Student: The target is limonene-1,2-epoxide hydrolase: MTNNKRTIQKYMEGFRETDREKIQSCLTDDVEWEIPGLFHSRGRAAFNNHIVDPGFAGNPIISVTRMTEENDVVIAEGTVLATREDGTSLPLAFCDVFELENGKIRRLTSYLMETGKPASCSGV

The starting binder is a nanobody: QVQLQESGGGLVQAGGSLRLSCAASGSIFSIYEMGWYRQAPGKEREFVAAIRSDGSTNYRDSVKGRFTISRDNAKNTVYLQMNSLKPEDTAVYYCAAHSISPYAFSEYWGQGTQVTVSS

How does it sit?

Tutor: All structures here are computed, so every effect on binding is a prediction, not a measurement. The binder's CDR3 enters a largely hydrophobic pocket. Its P102 meets target F15, W33 and F47, its Y103 hydrogen-bonds to target D96, and its F105 rests against target L92 and L112. CDR1 lies against target N49 and P54. This design is our first template.

Student: Should A104→L bind worse than the template?

Tutor: No, it should bind about equally, so the template stays. Leucine touches target F56 just as alanine does, giving this CDR3 position no new partner.

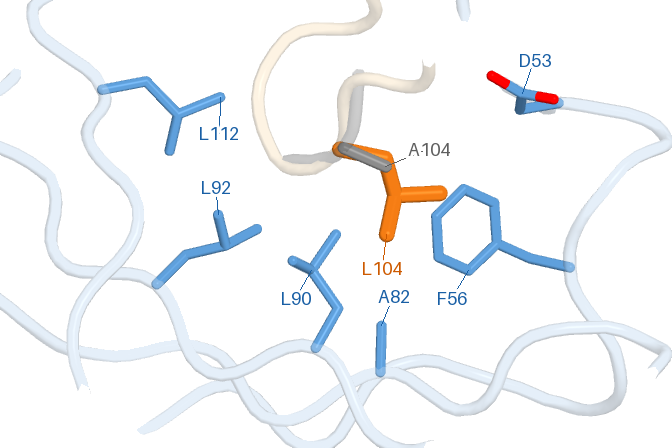
A104→L near target F56 and A82, with the old side chain gray, the new one orange and target residues blue. The close-ups each come from a single predicted structure, whose polar contacts are dashed; the discussion ignores those that don't recur across predictions.

Student: Consider F105→A with S106→G. Do they raise, lower or preserve binding?

Tutor: They lower predicted binding sharply. They remove the ring lying against target L92 and L112 and the hydroxyl bonded to target D53. Either loss could matter, and the variant cannot be placed reliably.

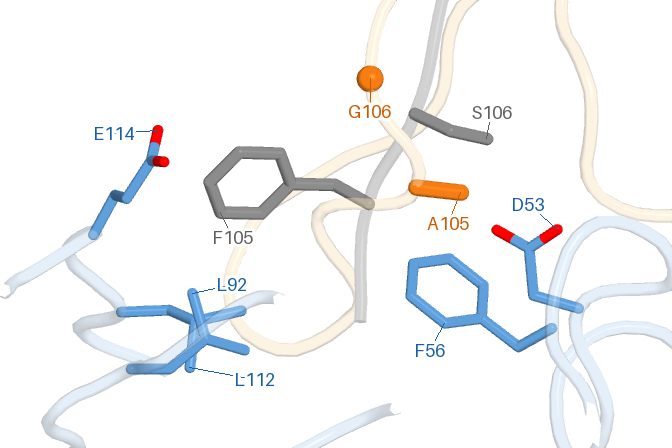
F105→A and S106→G overlaid on the template's pose, near target D53, L92 and L112.

Student: Does F105→R bind less or more avidly?

Tutor: Less avidly, by prediction. Arginine may suit the two target leucines less well than phenylalanine in this template, but its pose is uncertain.

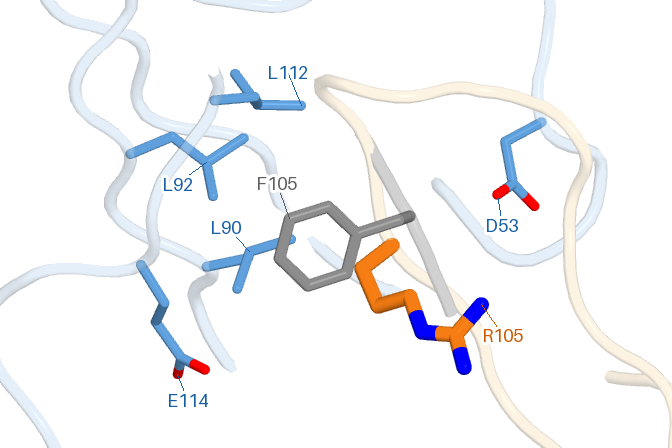
F105→R overlaid on the template's pose, near target L92 and L112.

Student: Does F105→R with E107→D retain less affinity?

Tutor: Yes, it is expected to retain less. Binder E107 has no stable target contact, and shortening it brings no evident rescue. The pose is again unresolved.

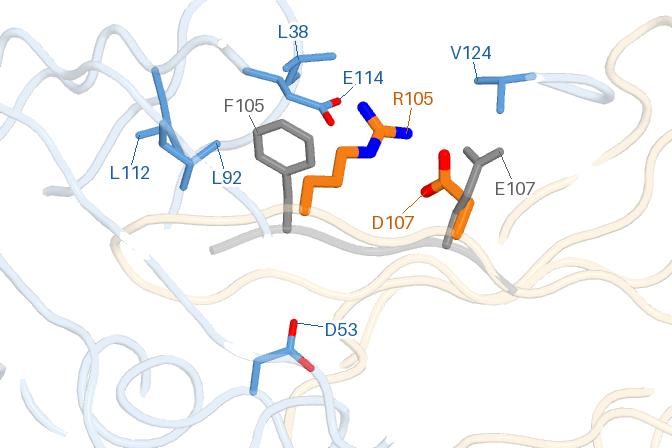
F105→R and E107→D overlaid on the template's pose, near target L38, L92 and L112.

Student: Does A104→Y make the binder less effective?

Tutor: No, it is predicted to bind far better, and becomes the template. Tyrosine keeps target F56 and adds D53, P60 and A82, probably filling space that alanine and leucine leave open. Elsewhere, binder F29 and R52 gain contacts, while S106 loses its bond to target D53.

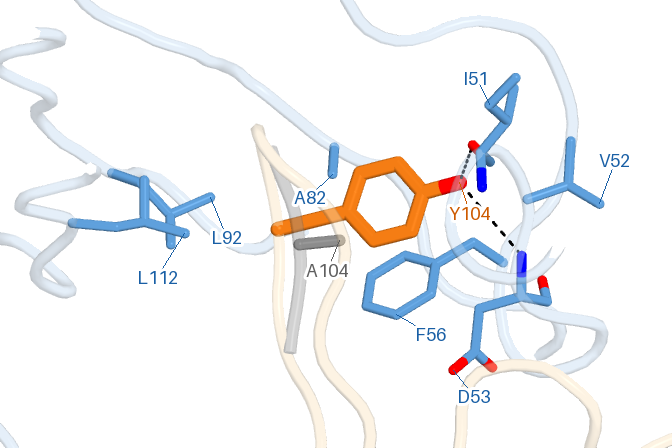
A104→Y near target D53, F56 and A82.

Student: Should E33→N with F105→A bind worse than this new template?

Tutor: Yes, it should bind far worse. In CDR1, N33 gains a hydrogen bond to target L38's backbone, but alanine keeps only target L112, losing L92 and E114. Binder Y108 also loses its bond to target D53. The losses plausibly outweigh the gain, though neither mutation is isolated.

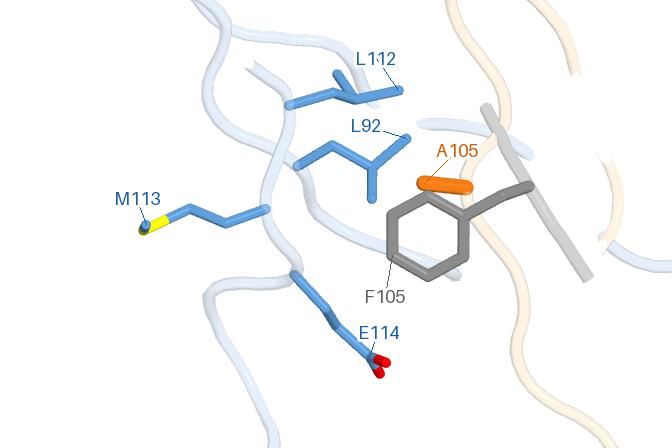
F105→A near target L92, L112 and E114.

Student: Does Y108→E raise, lower or preserve binding?

Tutor: It greatly lowers predicted binding. This CDR3 tyrosine hydrogen-bonds to target D53 and lies against G55. Glutamate might repel that aspartate, though there is no dependable pose to check.

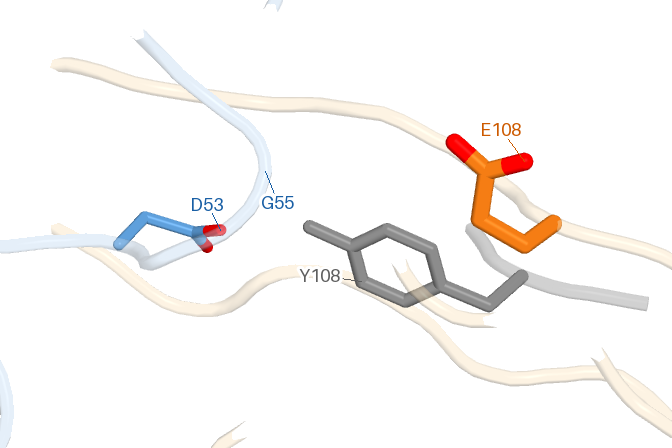
Y108→E near target D53 and G55.

Student: Does Y103→F bind less or more avidly?

Tutor: Far less avidly, as modelled. Tyrosine sits among target Y11, M12, F15, I62, V80 and F94 while bonding to D96. Removing only its hydroxyl may leave that enclosed acid without a partner, although the variant's placement is uncertain.

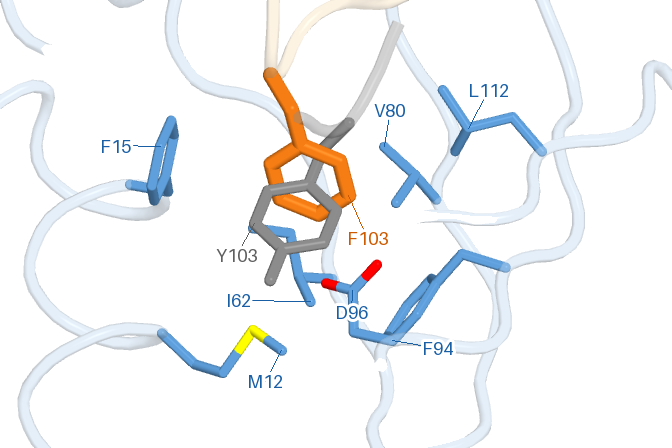
Y103→F near target F15, F94 and D96.

Student: Does F29→S with S99→G retain less affinity?

Tutor: No, it holds more predicted affinity and becomes the template. In CDR1, serine still touches target N49 and adds a hydrogen bond to its backbone. In CDR3, glycine gives up a bond to target D53, but binder S106 regains one, and S101 bonds to target H50's backbone. The loop may settle better, but either mutation could be responsible.

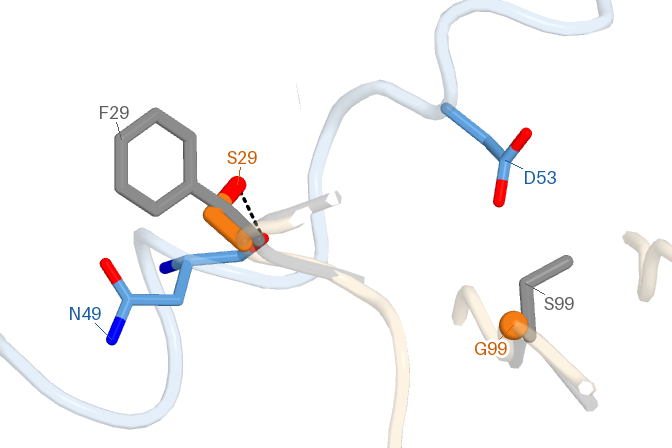
F29→S and S99→G near target N49 and D53.

Student: Do Y32→W and P102→E make the binder less effective?

Tutor: Yes, far less effective in the prediction. In CDR1, tryptophan keeps tyrosine's contacts with target L38 and F39. Glutamate bonds to target Y11 and S110, but loses F47 and approaches the negatively charged D96. Burying like charges together may cost more than those bonds repay.

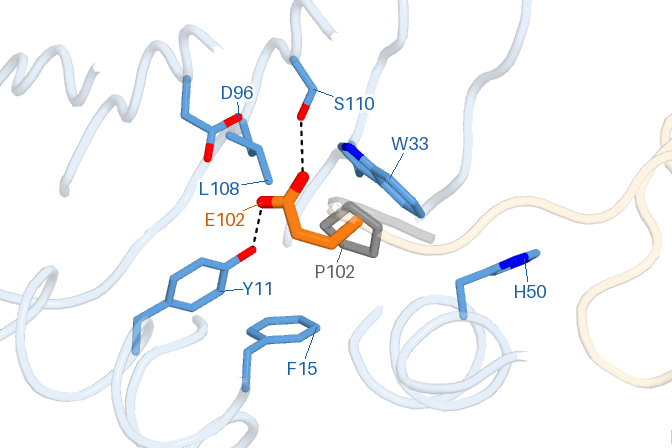
P102→E near target Y11, D96 and S110.

Student: Should Y104→W bind worse than the template?

Tutor: No, it should bind about the same, so tyrosine stays. Tryptophan keeps target D53 and F56, trades A82 for V52, and loses the bond to D53's backbone. A large aromatic ring seems to be what counts here.

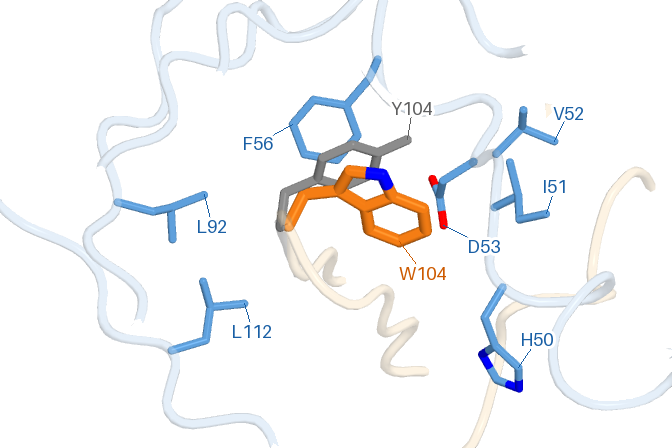
Y104→W near target V52, D53 and F56.

Student: Consider S101→G with F105→R. Do they raise, lower or preserve binding?

Tutor: They raise predicted binding, and both enter the template. Arginine keeps only target L112, and glycine makes little contact. However, binder Y104 shifts its hydrogen bond from target D53's backbone to H50's, and binder I100 trades target W33 for L38. Glycine may let the loop rearrange, but the template has also changed since arginine fared worse, so neither mutation gets sole credit.

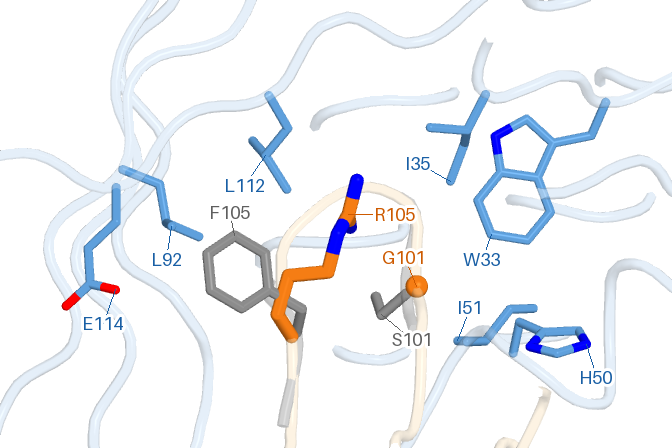
S101→G and F105→R near target W33, H50 and L112.

Student: Does I100→V with P102→Y bind less or more avidly?

Tutor: Much less avidly, by prediction. Valine keeps target F39 but loses I35 and L38. The new tyrosine bonds to target Y11 and D96, while binder Y103 loses packing against both. Lost hydrophobic contact and crowding could each contribute.

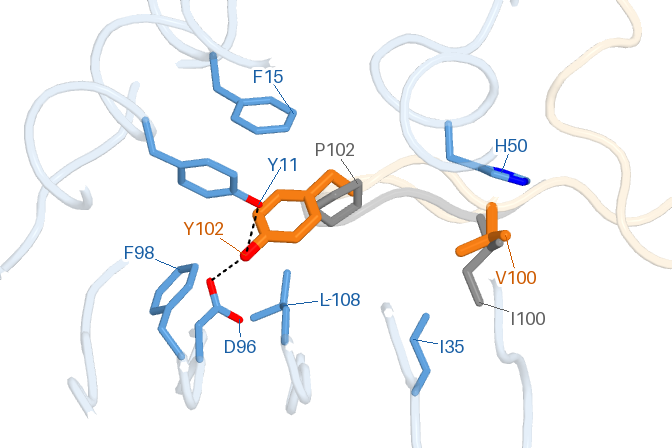
I100→V and P102→Y near target Y11, I35 and D96.

Student: Does Y108→P retain less affinity?

Tutor: Yes, far less computed affinity. Tyrosine hydrogen-bonds to target D53 and the backbone of G55, whereas proline makes no lasting contact. Together with the glutamate variant, this suggests the site needs a hydrogen-bond donor with reach.

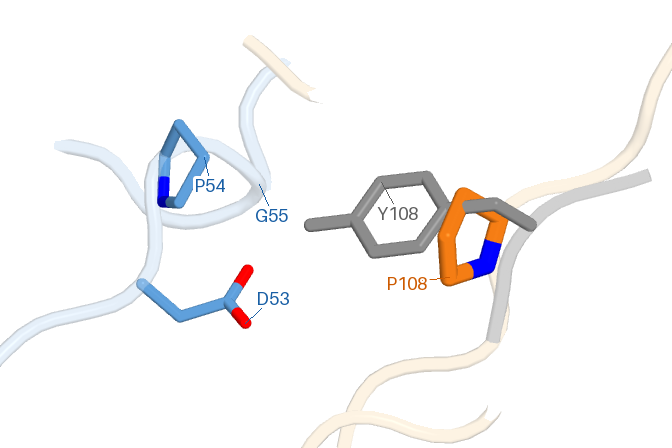
Y108→P near target D53, P54 and G55.

Student: Does P102→W make the binder less effective?

Tutor: Yes, it is predicted to be far less effective. Proline fits against target F15, W33 and F47. Tryptophan may be too bulky, or the loop may need proline's bend; without a trustworthy pose, contacts cannot settle it.

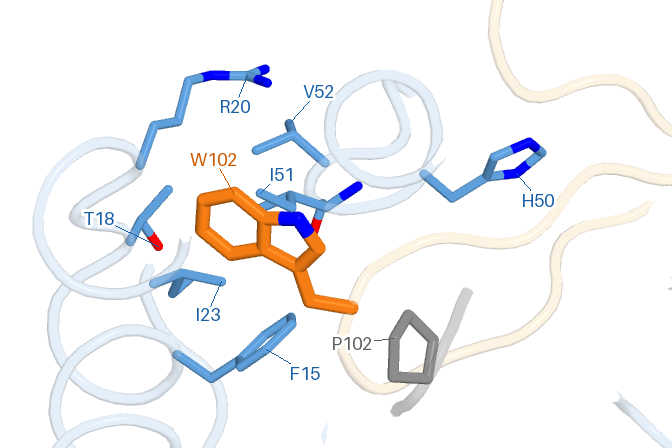
P102→W overlaid on the template's pose, near target F15, H50 and I51.

Student: Should Y103→H with R105→S bind worse than the template?

Tutor: Yes, it should bind far worse. Histidine stays in the pocket but loses target Y11 and the bond to D96, echoing the missing hydroxyl in Y103→F. Serine gives up target L112 and only grazes its other neighbours, so both mutations may contribute.

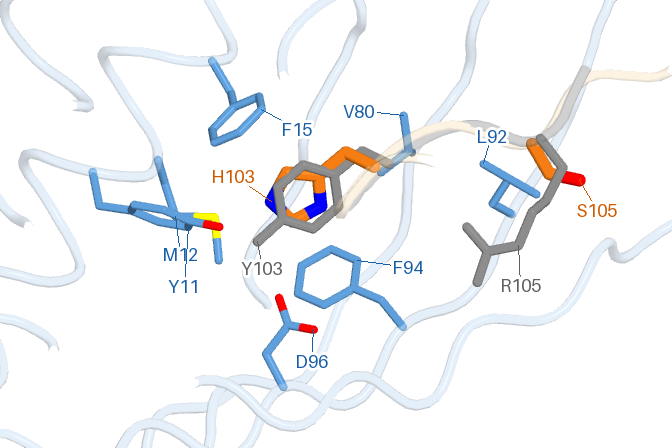
Y103→H and R105→S near target Y11, L92 and D96.

Student: Which design ranks highest overall?

Tutor: The template carrying F29→S, S99→G, S101→G, A104→Y and F105→R. It is predicted to bind far better than the start, with a confidently modelled interface.

Its sequence is: QVQLQESGGGLVQAGGSLRLSCAASGSISSIYEMGWYRQAPGKEREFVAAIRSDGSTNYRDSVKGRFTISRDNAKNTVYLQMNSLKPEDTAVYYCAAHGIGPYYRSEYWGQGTQVTVSS

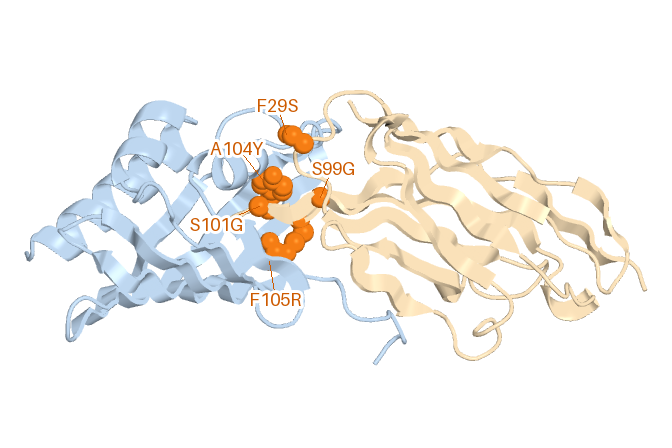
The whole final complex, with the target pale blue, the binder pale orange and side chains that differ from the start as orange spheres.

Student: What does this target want from a binder?

Tutor: The predictions favor a CDR3 that combines hydrophobic packing with hydrogen bonds to the target's aspartates. Binder I100 covers target I35, L38 and F39, and a compact proline at binder position 102 meets the pocket's aromatic wall. Tyrosines at binder positions 103 and 108 serve target D96 and D53 respectively, while binder position 104 prefers tyrosine or tryptophan beside target F56.

Small residues at binder positions 29, 99 and 101 are favored in the combinations seen. Binder position 105 depends on context: arginine fares worse in the starting design but better alongside G101 in a later template, and every variant with alanine or serine there, always paired with another mutation, fares far worse. The predictions also argue against bulk or negative charge at binder position 102, and against replacing binder Y103 or Y108.